Mutations at the interface between a nanobody and Rpo5

The surface covered by the binder spans helical, strand and loop segments of Rpo5, a DNA-directed RNA polymerase subunit from an unclassified Pyrobaculum. It mixes leucines, a proline and aromatic side chains with several arginines. The binder is a 113-residue nanobody, numbered sequentially along its chain rather than by an antibody scheme. All structures and binding changes described here are computational predictions, not experimental observations.

Target sequence: MCLGVSRVSLGVKEAVVIPREEAKELLRRLRLRPWQLPWIRSSDPLAQAVGAKPGDVLKIVRESPTAGEFVTYRLVVPG

Starting nanobody: QVQLQESGGGLVQAGGSLRLSCAASGNTFSTYIMGWYRQAPGKEREFVAAIFPDGDTIYADSVKGRFTISRDNAKNTVYLQMNSLKPEDTAVYYCASDLGRYWGQGTQVTVSS

Predicted structure:
Amino acid sequence: MCLGVSRVSLGVKEAVVIPREEAKELLRRLRLRPWQLPWIRSSDPLAQAVGAKPGDVLKIVRESPTAGEFVTYRLVVPG
Amino acid sequence: QVQLQESGGGLVQAGGSLRLSCAASGNTFSTYIMGWYRQAPGKEREFVAAIFPDGDTIYADSVKGRFTISRDNAKNTVYLQMNSLKPEDTAVYYCASDLGRYWGQGTQVTVSS
């Protein structure tokens, strides 16, 4: 049995699916192909909470005790 | 502005190891995705490895299992440990931050057979 939603990182302040054109520009600047991003499963509670679908790029605003607020990106993958 | 300075490049025989360092200015280092890129003569600059603020790492397929990226936020430094080097790893290696907005000047790595 999976309770899902409580797995969201305590450090996550915000998560959004970014527009396709913004995701393309991110990948171009980093010189990455999409699958080279770190992944998040579409079944992950965070991905479900924002309605993310496979192929979307998720922008996650996190907070850490030492670094403060920062942004990470993940490719949503099936599963 | 962020300033990046690479070091640790050099000449090494195939099968050998090198460790590159990239010192970054400013306190914002810990909040940026840091990356290593390389450009061989006559080729476009290509992705090698990246490390996210939360510690996640990604690697180009050509270096997986041989290269390790790490960061030391206390020293504002990112490292690239390169093992089992091959002649095709010969390139100028660049450190980059902030989604490729800031780049270092590069450090030469030459792998001889």

The starting design, which has no reliably predicted binding mode, serves as the initial running best.

1. Predicted affinity following T31K in CDR1 turns out higher. With threonine the complex cannot be placed with confidence, whereas the lysine variant adopts a pose in which K31 grazes target A67, E69 and F70. Attraction to the acidic E69 may help, although such faint contacts hardly explain the gain. T31K is carried forward.

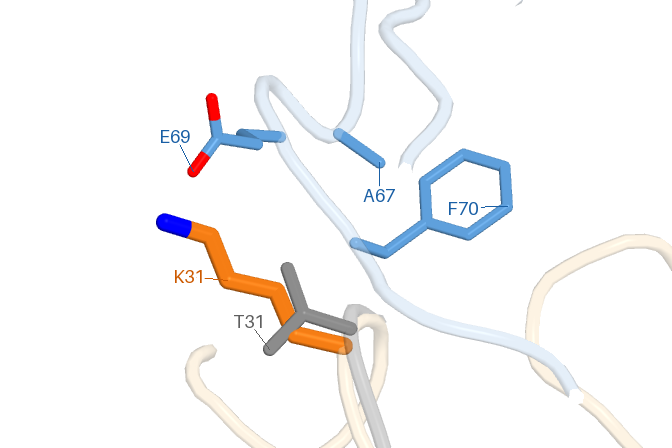
T31K near target A67, E69 and F70, with the old side chain in gray, the new one in orange and target residues in blue. Throughout, dashed lines are the polar contacts of just the one model drawn; the text counts only contacts that most of the models share.

2. Modelled binding after I58E in CDR2 deteriorates sharply. In the running best, I58 rests against target L32, Q36 and P38, but the glutamate variant has no dependable pose. Placing a carboxylate on this largely nonpolar patch probably carries a desolvation cost.

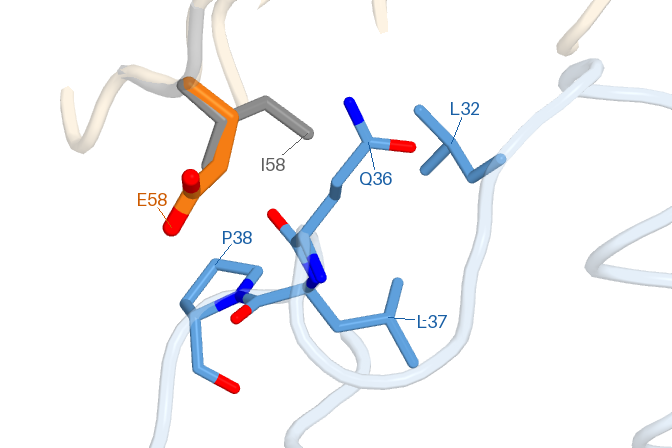
I58E laid onto the earlier design's pose, beside target L32, Q36, L37 and P38.

3. Against the running best, I58L is predicted to bind far more weakly. Leucine matches isoleucine in size and hydrophobicity, yet no credible complex remains. The fit against target L32, Q36 and P38 may therefore depend on where the side chain branches.

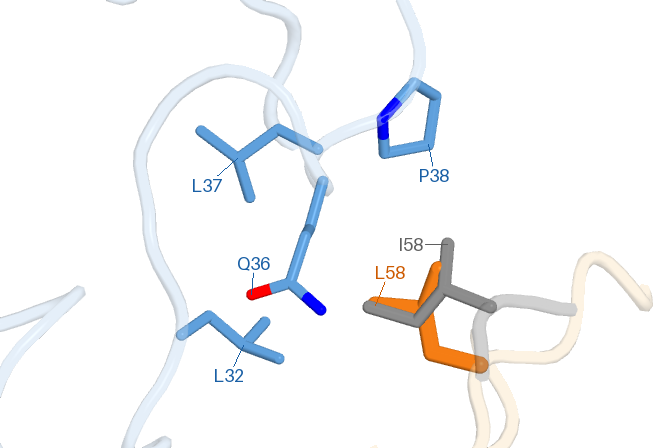
I58L beside target L32, Q36, L37 and P38.

4. Computed affinity following D54N in CDR2 is much lower. D54 lies against target F70 and forms a salt bridge with target R74. Asparagine has nearly the same shape but no charge, and the pose becomes uncertain, which suggests that the ion pair matters.

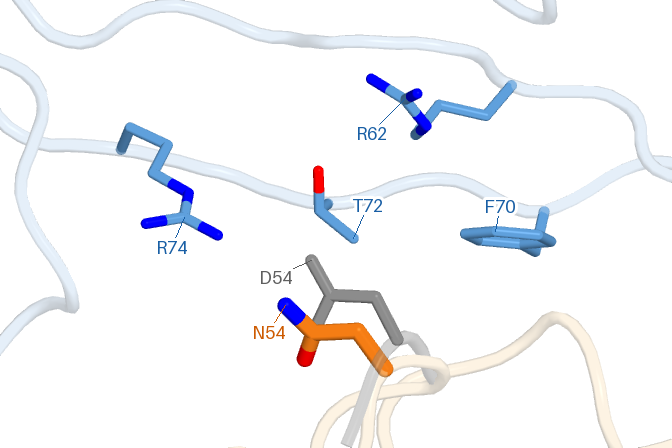
D54N with target R62, F70, T72 and R74.

5. Predicted binding after D56I in CDR2 improves. D56 also forms a salt bridge with target R74, which isoleucine exchanges for packing on target P38, while binder I58 loses its contact with Q36. With D54 still paired to R74, covering the proline ring is plausibly worth more than another acid. D56I joins T31K in the running best.

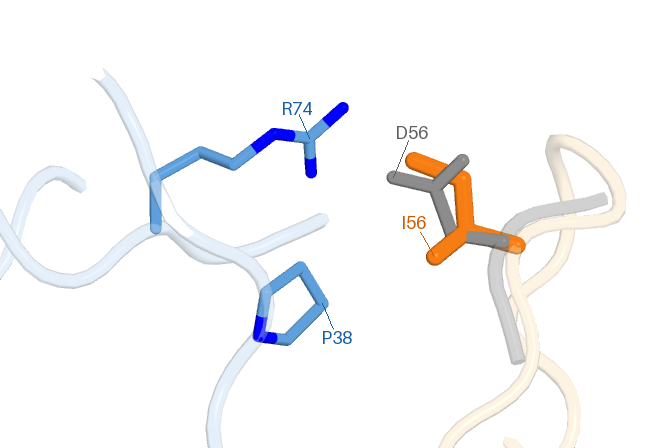
D56I with target P38 and R74.

6. Relative to the running best, I58A gives far weaker modelled binding. I58 now contacts target L32 and P38, and shortening it to alanine leaves no trustworthy pose. A methyl group is presumably too small to span these residues.

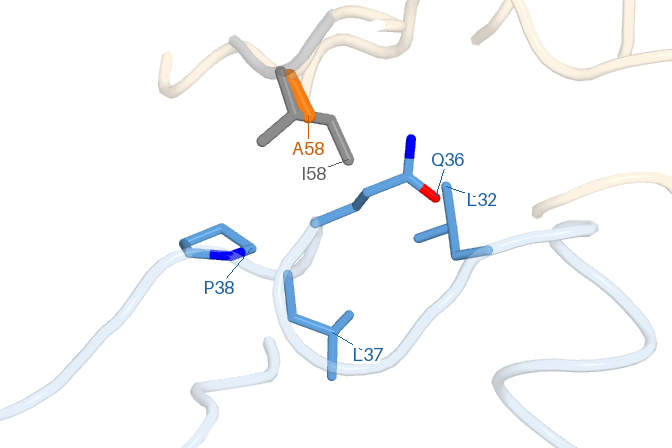
I58A superposed on the earlier design's pose, near target L32, Q36, L37 and P38.

7. Expected affinity following P53I in CDR2 turns out much lower. P53 sits against target F70, and the variant cannot be positioned reliably. Isoleucine is also nonpolar, so the loss may reflect its greater bulk or the removal of proline's restraint on the loop.

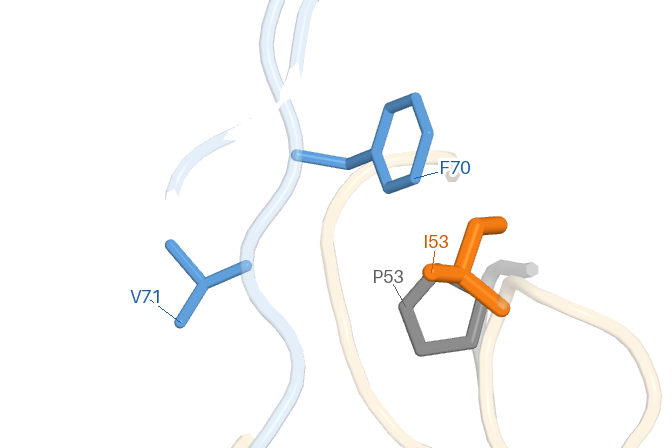
P53I next to target F70 and V71.

8. Computed binding after S30H in CDR1 remains comparable. Serine only brushes target A67, whereas histidine packs against it and hydrogen-bonds to its backbone. The added contacts bring no clear benefit, perhaps because they are peripheral, and serine is retained.

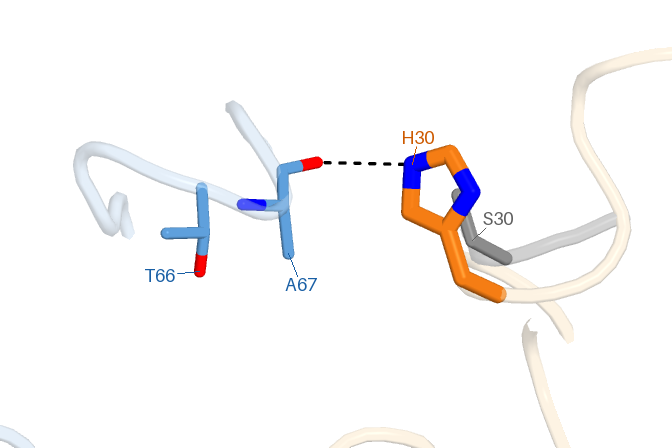
S30H next to target T66 and A67.

9. Compared with the running best, I58R is predicted to be a far weaker binder. Isoleucine's packing on target L32 and P38 gives way to an unresolved binding mode. A long, flexible, charged side chain seems a poor substitute for a compact hydrocarbon here.

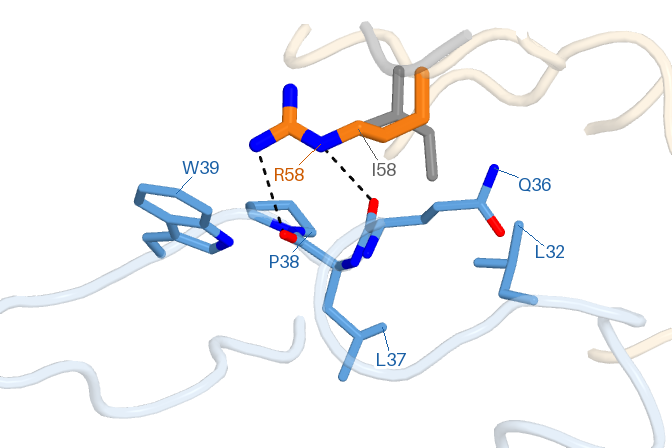
I58R with target L32, Q36, L37, P38 and W39.

10. Modelled affinity following D54Q is much lower. Aspartate's contacts with target F70 and R74 give way to an uncertain pose. Glutamine is longer than asparagine but likewise neutral, so both results fit a need for negative charge opposite R74.

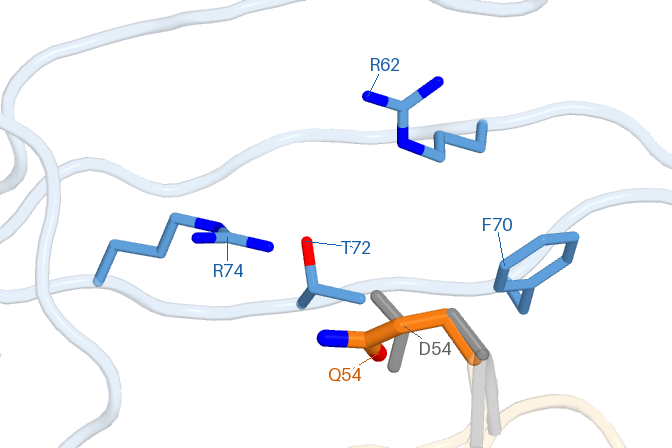
D54Q with target R62, F70, T72 and R74.

11. Predicted binding after L99Y in CDR3 deteriorates. L99 nestles against target L26, R29 and L30, and its backbone hydrogen-bonds to R29. Tyrosine preserves that bond and the leucine contacts, but trades packing on R29 for target Y73. The flat ring may fit this helical surface less well, although the contacts alone do not establish why.

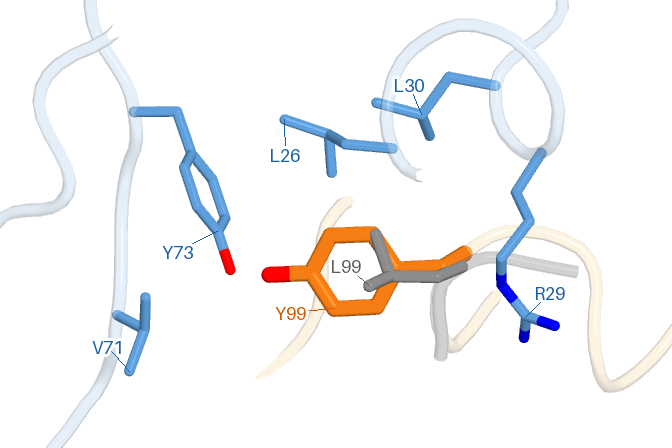
L99Y among target L26, R29, L30, V71 and Y73.

12. Against the running best, S30A is roughly equivalent in computed affinity. Alanine packs on target A67, which serine scarcely reaches. As with histidine, closer contact makes little difference, suggesting a tolerant position, and serine stays.

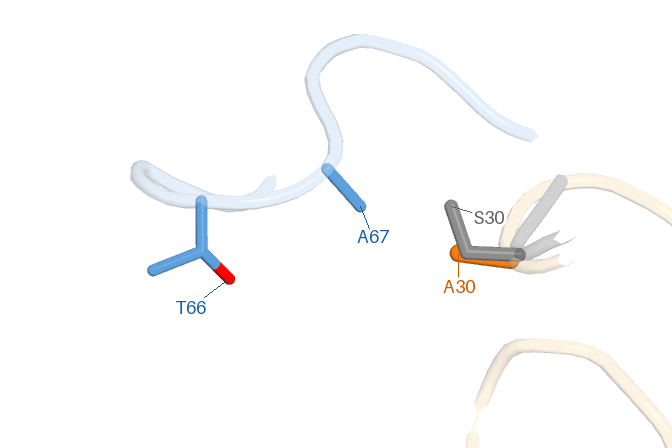
S30A next to target T66 and A67.

13. Expected affinity following F52L in CDR2 turns out far lower. F52 lies against target P38, and with leucine the model finds no convincing pose. Aromatic rings pair well with proline, and a smaller aliphatic group probably cannot reproduce that contact.

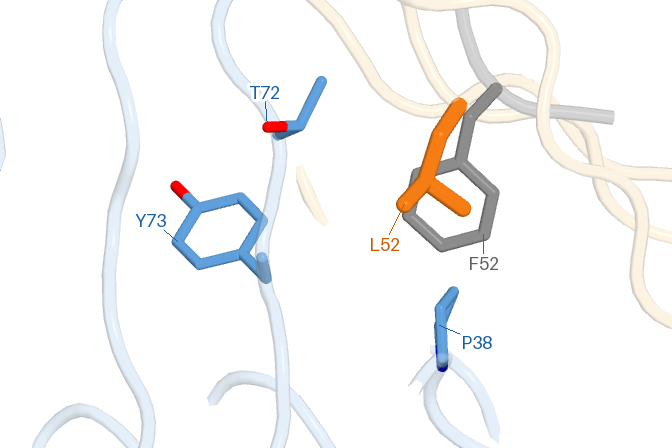
F52L with target P38, T72 and Y73.

14. Modelled binding after K31D deteriorates greatly. Lysine lightly touches target A67, E69 and F70, while aspartate, like the original threonine, yields no reliable complex. A preference for positive charge near E69 would fit all three residues, although lysine shows no salt bridge.

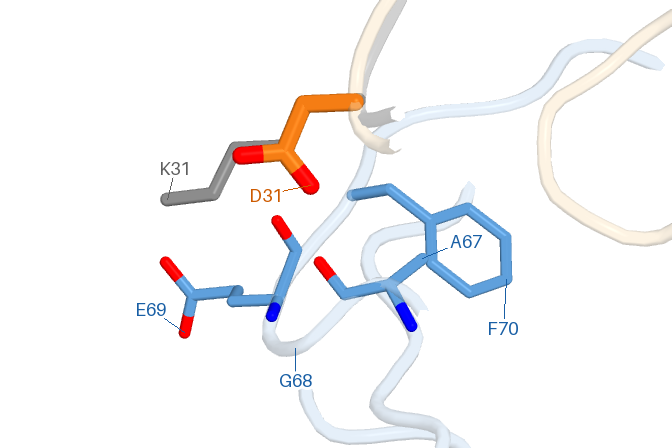
K31D laid onto the earlier design's pose, near target A67, G68, E69 and F70.

15. Relative to the running best, L99R has far weaker predicted binding. Leucine's seat on target L26, R29 and L30 is replaced by an uncertain pose. Arginine would bring a charge onto the two leucines and close to the like charge of R29, both probably unfavorable.

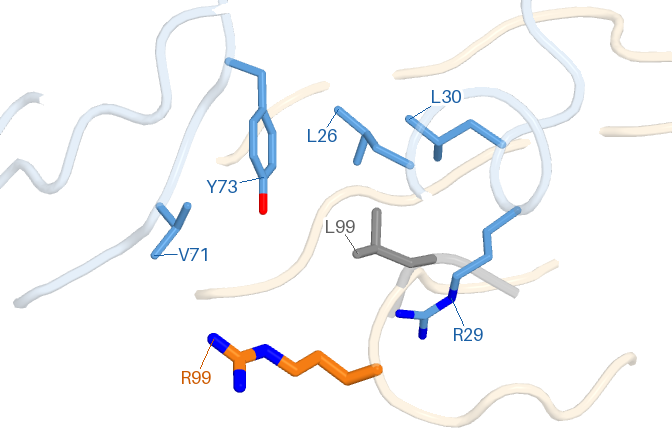
L99R superposed on the earlier design's pose, among target L26, R29, L30, V71 and Y73.

16. Computed affinity following L99F is much lower. Phenylalanine is hydrophobic, like the leucine that contacts target L26, R29 and L30, yet it supports no dependable pose. Together with L99Y, this suggests that rings suit the site poorly. The contacts do not explain why tyrosine is better tolerated.

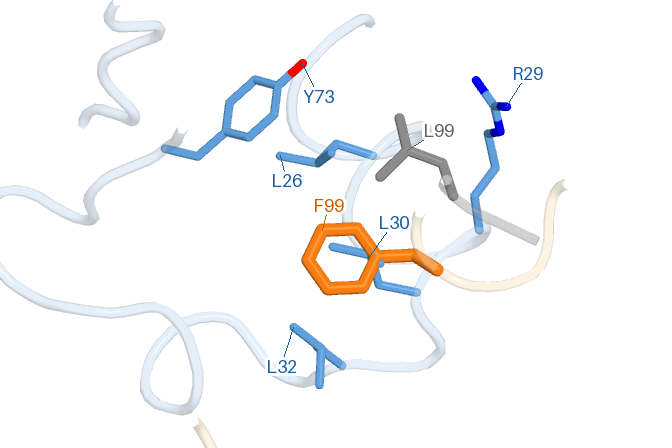
L99F laid onto the earlier design's pose, among target L26, R29, L30, L32 and Y73.

17. Predicted binding after G100N in CDR3 improves. Glycine makes only marginal contact with target R29, whereas asparagine hydrogen-bonds to the R29 backbone and packs against R29 and L30. Binder L99 ceases to pack on R29, but the new amide apparently more than compensates. G100N is carried forward.

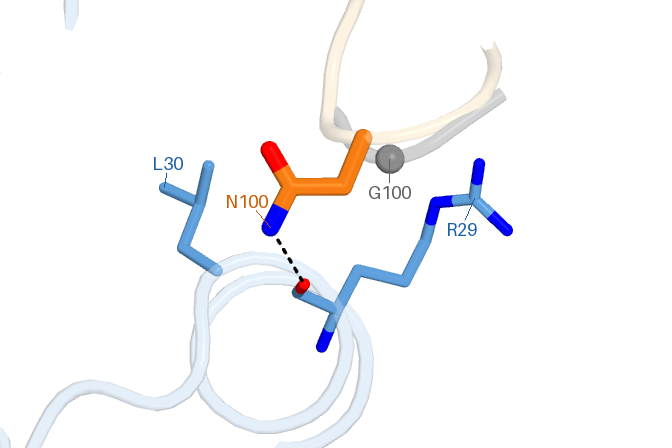
G100N with target R29 and L30.

The best design overall combines T31K, D56I and G100N. It is predicted to bind far better than the starting nanobody, and its interface is modelled with confidence.

Final nanobody: QVQLQESGGGLVQAGGSLRLSCAASGNTFSKYIMGWYRQAPGKEREFVAAIFPDGITIYADSVKGRFTISRDNAKNTVYLQMNSLKPEDTAVYYCASDLNRYWGQGTQVTVSS

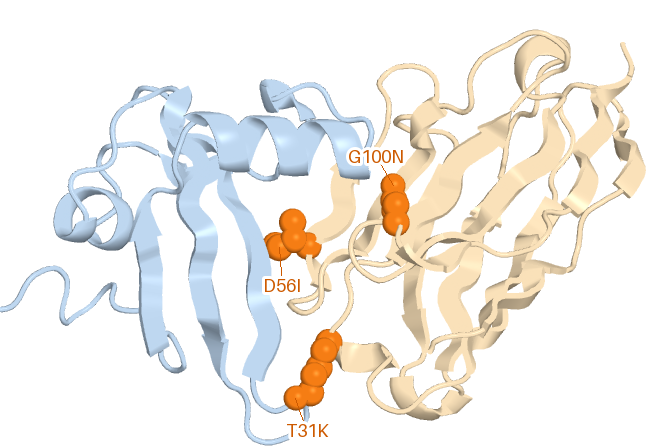
The whole final complex, with the target in pale blue, the binder in pale orange and the side chains that differ from the start as orange spheres.

On this target, the predictions favor closely fitted nonpolar side chains combined with a few well-placed polar groups. CDR2 covers target P38 with aromatic F52 and with I56 and I58, the last also reaching target L32. It meets target F70 with P53 and D54, whose negative charge pairs with R74. In CDR3, leucine is the preferred residue at position 99 against target L26 and L30, and asparagine at 100 supplies a hydrogen bond to the R29 backbone. In CDR1, lysine is favored at 31 despite its slight contact, while position 30 accepts serine, histidine or alanine.

Other binder residues contribute to the modelled interface but remain untested. I33 contacts target Y73, and the framework residues Y37, R45 and F47 engage target L30, R31 and L32. Binder R101 packs against target R29 despite their like charges.

The predictions argue against neutralizing binder D54, replacing P53 with isoleucine, placing an acid at 31, putting charge or too small a side chain at 58, and introducing a ring or arginine at 99. Hydrophobicity alone appears insufficient, since even leucine in place of F52 or I58 sharply weakens predicted binding.